User: An arginine stands out from one strand of my target, a PqqD family protein from an Omnitrophica bacterium, beside a row of hydrophobic side chains. I have a 93-residue minibinder for it.

Target: MDKLKIIYARSHDLVEREIEGELIIVPLTSGIGDLEDELFSLNEIGRDVWARIDGKRRVSQIVEELKEIYQVERRKITTDVLGFLAELAKRKLIVEESPCQVT

Starting binder: MSKPWFQKKNRKEQKRILVKIIESQFDDVIKLIKEVLDDDKEIEKLLERIEKKAKELLKKFDQGESVRSIMRALLSFQKEMIDYVQKKKKKKN

Predicted starting complex, target first:
Amino acid sequence: MDKLKIIYARSHDLVEREIEGELIIVPLTSGIGDLEDELFSLNEIGRDVWARIDGKRRVSQIVEELKEIYQVERRKITTDVLGFLAELAKRKLIVEESPCQVT
Amino acid sequence: MSKPWFQKKNRKEQKRILVKIIESQFDDVIKLIKEVLDDDKEIEKLLERIEKKAKELLKKFDQGESVRSIMRALLSFQKEMIDYVQKKKKKKN
Repeated sequence: MDKLKIIYARSHDLVEREIEGELIIVPLTSGIGDLEDELFSLNEIGRDVWARIDGKRRVSQIVEELKEIYQVERRKITTDVLGFLAELAKRKLIVEESPCQVT
Repeated sequence: MSKPWFQKKNRKEQKRILVKIIESQFDDVIKLIKEVLDDDKEIEKLLERIEKKAKELLKKFDQGESVRSIMRALLSFQKEMIDYVQKKKKKKN
């Protein structure tokens, strides 16, 4: 499946708070793929991606919108966004909204 | 775009952030308590419970409890407090 066609949504099983200008995320899910109890912050660009993980945008749409904002090479921004989303999914901070599987 | 977008926080940073989260969450609950309740003795009793819970959560964190466990306990206590206050509001009506 083409990773650019995936639609992600933010997990409901987390807490997010803005603390001292940083967006802090605390995952509430335990025991699955989680090696250590973790608390994370997102930088400015990570916050822009996070805000666009809405259960409606495809990854390709997120990439296009960020490319317009930051004016970086498409290949570079695509690789970085895919890597970031993979890290979020690994930690269960986002979930894949499966397109309806139709045979 | 080589910068890390995503940073883990170490134990000391986690505590600092937890203090801020607990303060913010309990400030919201305190506002609700004072908005809905009129009995000064009841308000004082609830504020003492909140202060005791905050100290308990930070002590548990210092003793090695996970951020996740502390956050679940915080959210559970906050829900308990909000539910109590909403129940009192309904009786007032």

Reply: Every structure and binding effect here is a computational prediction, not a measurement. Each variant is compared with the parent sequence, the best binder so far, which is replaced only when outranked.

User: What is the expected binding outcome of p.Trp5Leu + p.Lys8His + p.Gln25Ala?

Reply: Probably unchanged binding. Binder Trp5 fills a helical groove lined by target Ile45, Val49, Val81 and Phe84; the smaller leucine reaches only Ile45 and Phe84 but keeps the backbone hydrogen bond to Asn43. His8 trades target Phe40 for Glu38, and Ala25 releases target Arg17.

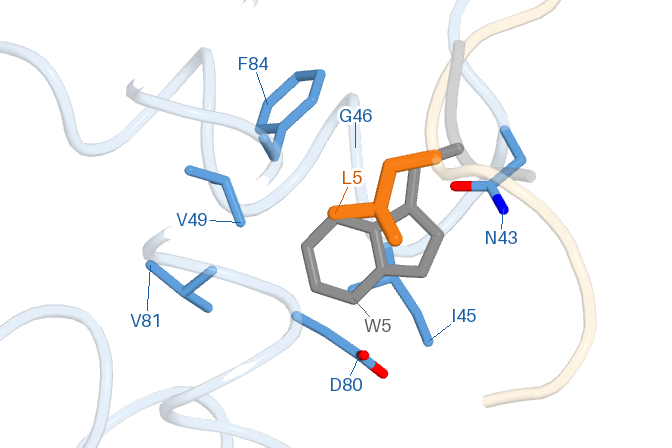
Binder p.Trp5Leu (old side chain gray, new orange) near target Asn43, Ile45 and Phe84 (blue). The close-ups each come from a single predicted structure, whose polar contacts are dashed; only those that persist from model to model count as bonds in the text.

User: How does predicted affinity change with p.Met1Ile + p.Gln14Phe + p.Met71Ala?

Reply: Predicted affinity falls. Ile1 and Phe14 add contacts, but Ala71 only grazes the target where methionine lay against Val15 and Val26. That lost cover may be the cost, though it is not isolated.

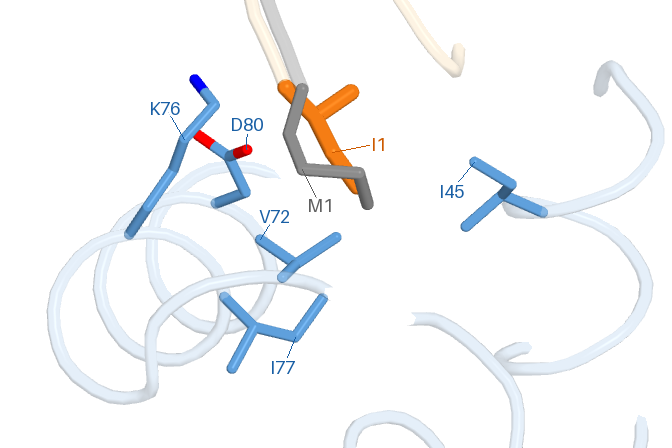
Binder p.Met1Ile near target Ile45 and Asp80.

User: How should p.Phe6Ser rank against the parent sequence?

Reply: Level, by prediction. Serine gives up a largely hydrophobic patch around target Phe40, Leu42 and Leu88, but the pose shifts: its backbone pairs with target Ser41, and binder Pro4 meets Phe84. The rearrangement may compensate.

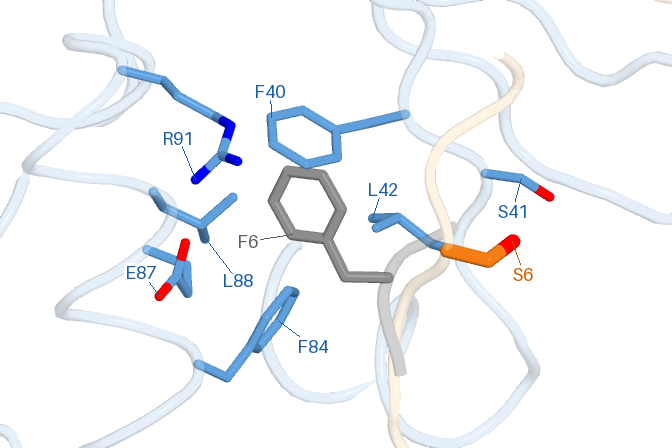
Binder p.Phe6Ser near target Phe40, Ser41 and Leu88.

User: What is expected of p.Met71Glu?

Reply: Probably unchanged binding. Glutamate still covers target Val15 and Val26 and adds a salt bridge to Arg17, suggesting that a long side chain can serve here even when charged.

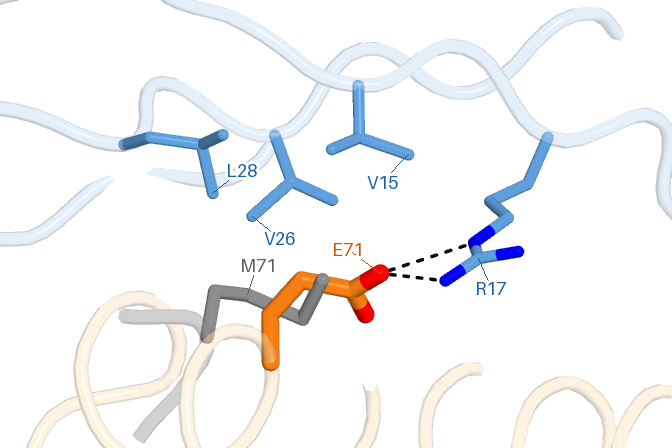
Binder p.Met71Glu near target Val15, Arg17 and Val26.

User: What does p.Ile17Pro + p.Arg68Tyr do to affinity?

Reply: Predicted affinity falls. Proline, a poor fit within helices, loses isoleucine's hold on target Ile24. Tyr68 stays against the target's Leu28–Ser30 loop but lacks arginine's hydrogen bonds to that backbone and its salt bridge to Asp34. Either could be responsible.

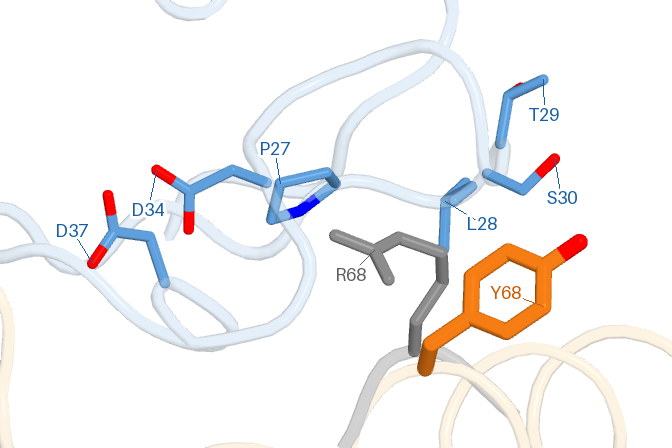
Binder p.Arg68Tyr near target Leu28, Thr29 and Asp34.

User: Where does p.Gln25Tyr rank?

Reply: Above the parent sequence in predicted binding, so it is carried forward. In the first helix, a hydrogen bond to target Arg17 gives way to a ring resting against it, while binder Ser24 and Asp28 also engage that residue. Aromatic rings suit arginine's flat guanidinium group, which may explain the gain.

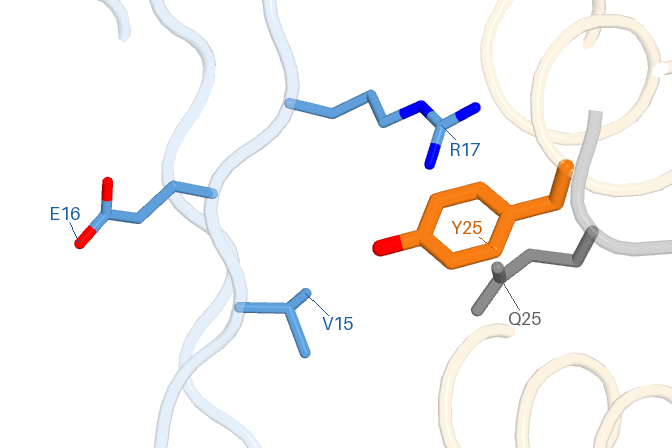
Binder p.Gln25Tyr near target Arg17.

User: What is the likely outcome of p.Gln7Asn + p.Ile21Arg + p.Tyr25Trp?

Reply: Probably greatly diminished binding. The complex cannot be placed reliably, so there are no new contacts to interpret. Arg21 would bring positive charge near target Ile19 and Arg17, but that is only one possible cause.

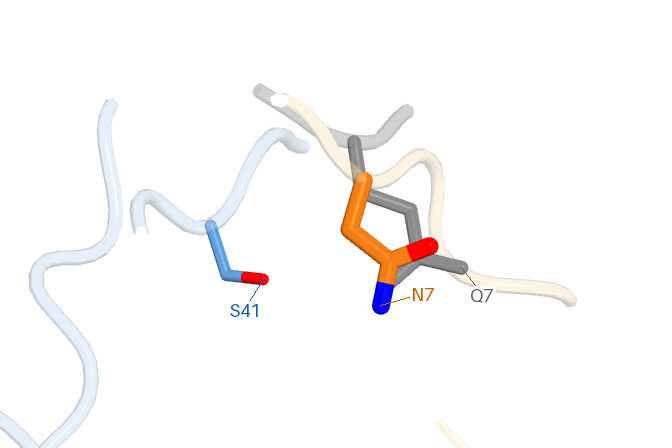
Binder p.Gln7Asn with target Ser41.

User: How does affinity respond to p.Lys20Pro + p.Tyr25Val + p.Arg68Glu?

Reply: Predicted affinity falls. Pro20 loses a salt bridge to target Glu20 and may strain the helix, Val25 hardly reaches target Arg17, and Glu68 brings negative charge toward an acidic loop, despite hydrogen bonding to Ser30. Their effects cannot be separated.

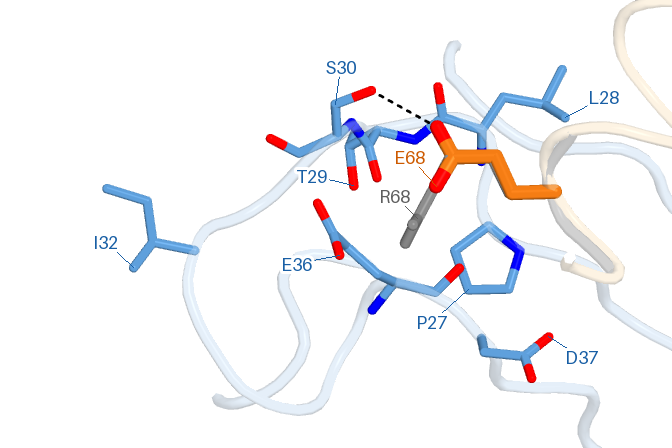
Binder p.Arg68Glu near target Thr29, Ser30 and Asp37.

User: How does p.Pro4Tyr + p.Lys8Tyr rank?

Reply: Level with the parent sequence, as modelled. In the N-terminal loop, Tyr4 merely brushes target Asn43, losing a hydrogen bond, while Tyr8 leaves target Phe40 and gains one to Arg91.

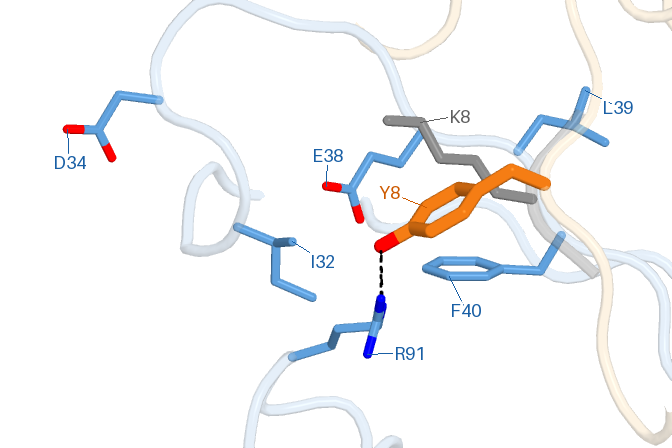
Binder p.Lys8Tyr near target Phe40 and Arg91.

User: What should I expect from p.Lys3Thr + p.Lys9Arg + p.Gln14His?

Reply: Probably unchanged binding. Arg9 loses target Leu39 but preserves lysine's salt bridge to Glu22 and hydrogen bond to Ser41. His14 keeps its contact with Leu39, and position 3 has little to lose.

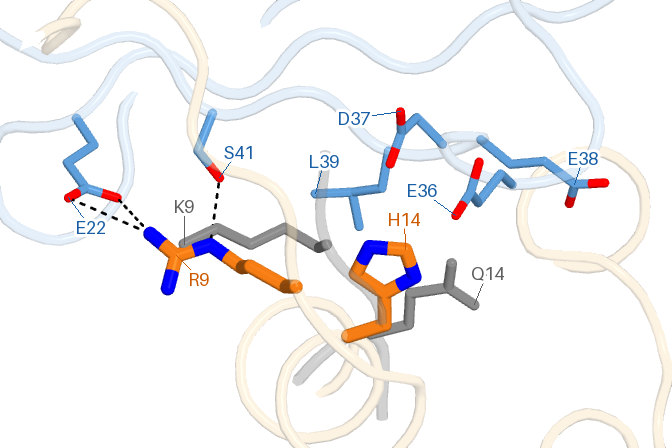
Binder p.Lys9Arg + p.Gln14His near target Glu22, Leu39 and Ser41.

User: What happens to affinity with p.Pro4Asn + p.Ile21Glu?

Reply: Predicted affinity falls sharply. Asn4 keeps the hydrogen bond to target Asn43. Glu21 forms a salt bridge with target Arg17, but binder Ser24 and Asp28 lose their bonds to it. A charge against hydrophobic target Ile19 is plausibly costly, though untested alone.

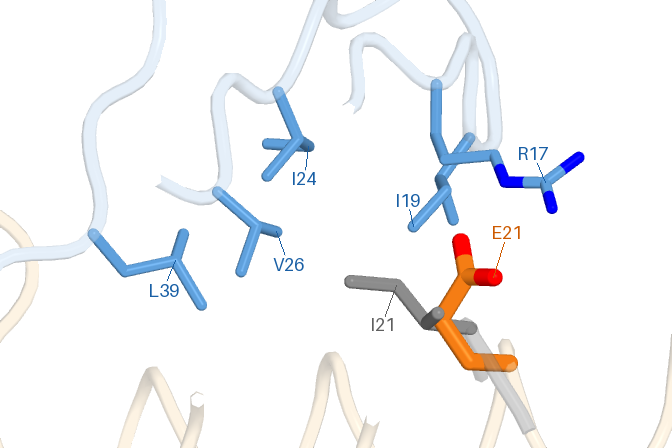
Binder p.Ile21Glu near target Arg17 and Ile19.

User: Where does p.Lys9Leu + p.Ile17Leu stand?

Reply: Below the parent sequence in predicted binding. Leu9 forfeits the salt bridge to target Glu22 and the hydrogen bonds to Ser41 and Leu39, while Leu17 trades target Leu39 for Ile19. The polar losses seem the likelier cause.

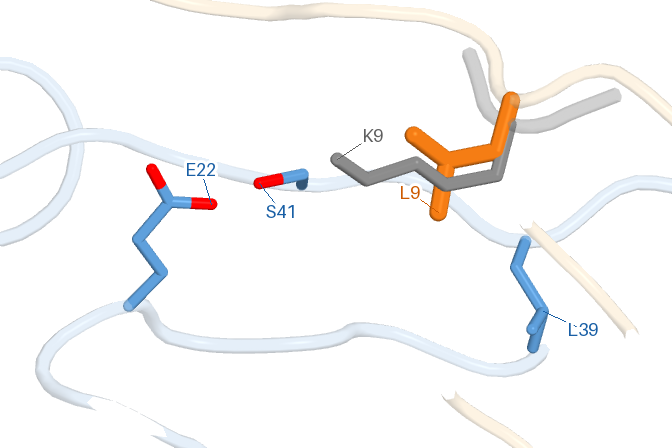
Binder p.Lys9Leu near target Glu22, Leu39 and Ser41.

User: What is the expected outcome of p.Lys8Tyr + p.Tyr25Met?

Reply: Probably unchanged binding. Tyr8 keeps target Phe40 and hydrogen bonds to Arg91. Met25 still lies along target Arg17, so a ring may not be essential there.

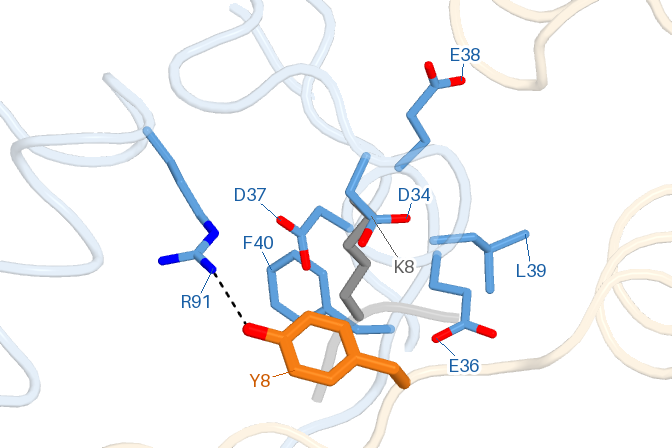
Binder p.Lys8Tyr near target Phe40 and Arg91.

User: How does affinity change with p.Pro4Tyr + p.Phe6Lys?

Reply: Predicted affinity rises, and both substitutions enter the parent sequence. The loop slips by one residue: Tyr4 takes over the helical groove and the backbone pairing with target Asn43, Trp5 moves onto the Phe40 and Leu88 patch that Phe6 occupied, and Lys6 pairs with target Ser41. Tyr4 brings no gain in the earlier variant that retains Phe6, so the benefit probably depends on this new register.

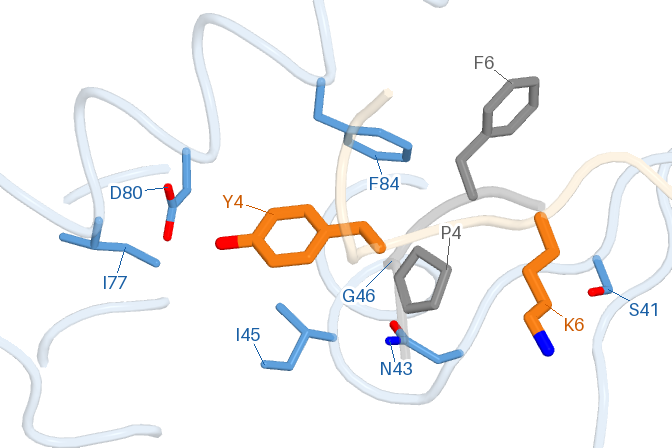
Binder p.Pro4Tyr + p.Phe6Lys, with the old binder overlaid on the new pose, near target Ser41, Asn43 and Phe84.

User: How does p.Trp5Leu + p.Gln7His rank?

Reply: Level, according to the prediction. Leu5 loses target Glu87, Arg91 and Leu93 but still covers Phe40, Leu42, Phe84 and Leu88, perhaps the essential part of the patch. His7 reproduces glutamine's contacts with target Asp37 and Phe40.

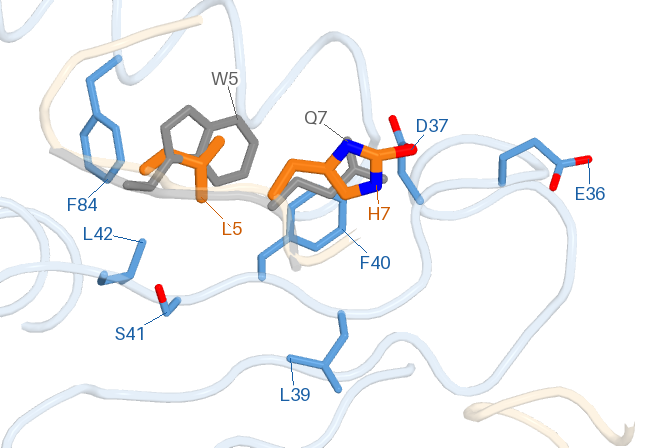
Binder p.Trp5Leu + p.Gln7His near target Asp37, Phe40 and Leu42.

User: What is the likely result of p.Asp28Ile?

Reply: Probably diminished binding. Aspartate's salt bridge to target Arg17 disappears, and isoleucine finds no lasting contact. The charge pair seems useful, although contacts in the binder's N-terminal loop also change.

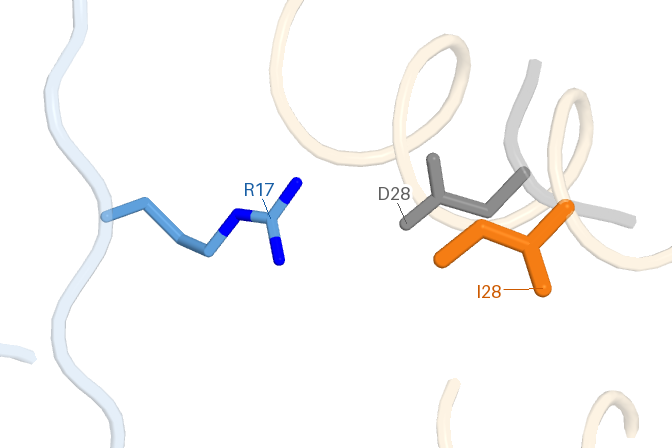
Binder p.Asp28Ile near target Arg17.

User: How does affinity respond to p.Gln7His + p.Ile21Leu + p.Ser66Thr?

Reply: Predicted affinity rises, and all three are kept. His7 preserves glutamine's contacts, and Thr66, like serine, only skims target Glu38. Leu21 extends beyond target Ile19 to Arg17 and Ile24, making it the likeliest contributor, though it is not isolated.

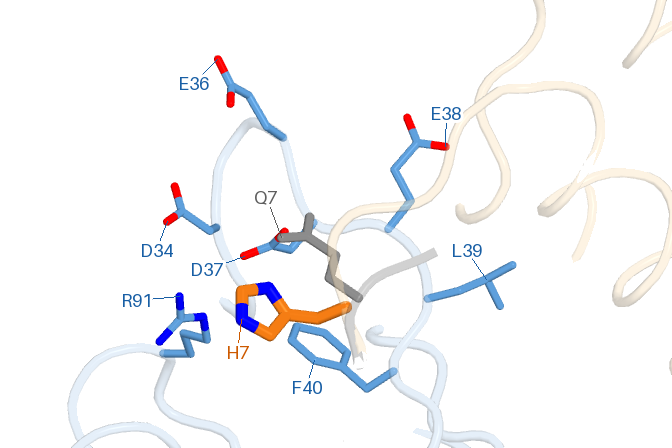
Binder p.Gln7His near target Asp37 and Phe40.

User: Which design is best overall, and what does this target want?

Reply: The best carries p.Pro4Tyr + p.Phe6Lys + p.Gln7His + p.Ile21Leu + p.Gln25Tyr + p.Ser66Thr. Its predicted binding is far better than the starting binder's, with a confidently modelled interface.

Final binder: MSKYWKHKKNRKEQKRILVKLIESYFDDVIKLIKEVLDDDKEIEKLLERIEKKAKELLKKFDQGETVRSIMRALLSFQKEMIDYVQKKKKKKN

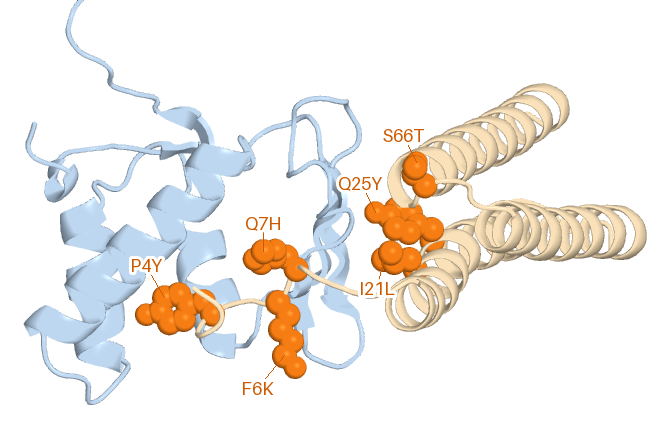
The whole final complex, with the target pale blue, the binder pale orange and side chains that differ from the start as orange spheres.

The predictions favor a loop that pairs its backbone with target Ser41 and Asn43, placing binder Tyr4 in the Ile45–Phe84 groove and a large hydrophobic side chain at position 5 on the Phe40–Leu88 patch. Lysine or arginine suits binder position 9, beside target Ser41.

Along the binder's first helix, they favor aliphatic residues at 17 and 21 against target Ile19 and Ile24, with Tyr25 and Asp28 meeting target Arg17. In the third helix, they favor Arg68 against the target's Leu28–Ser30 loop and a long side chain at 71 over target Val26.

Avoid removing binder Asp28. On the weaker evidence of combined substitutions, the predictions also disfavor charge at binder position 21, proline in the first helix, leucine at 9, alanine at 71 and replacing Arg68.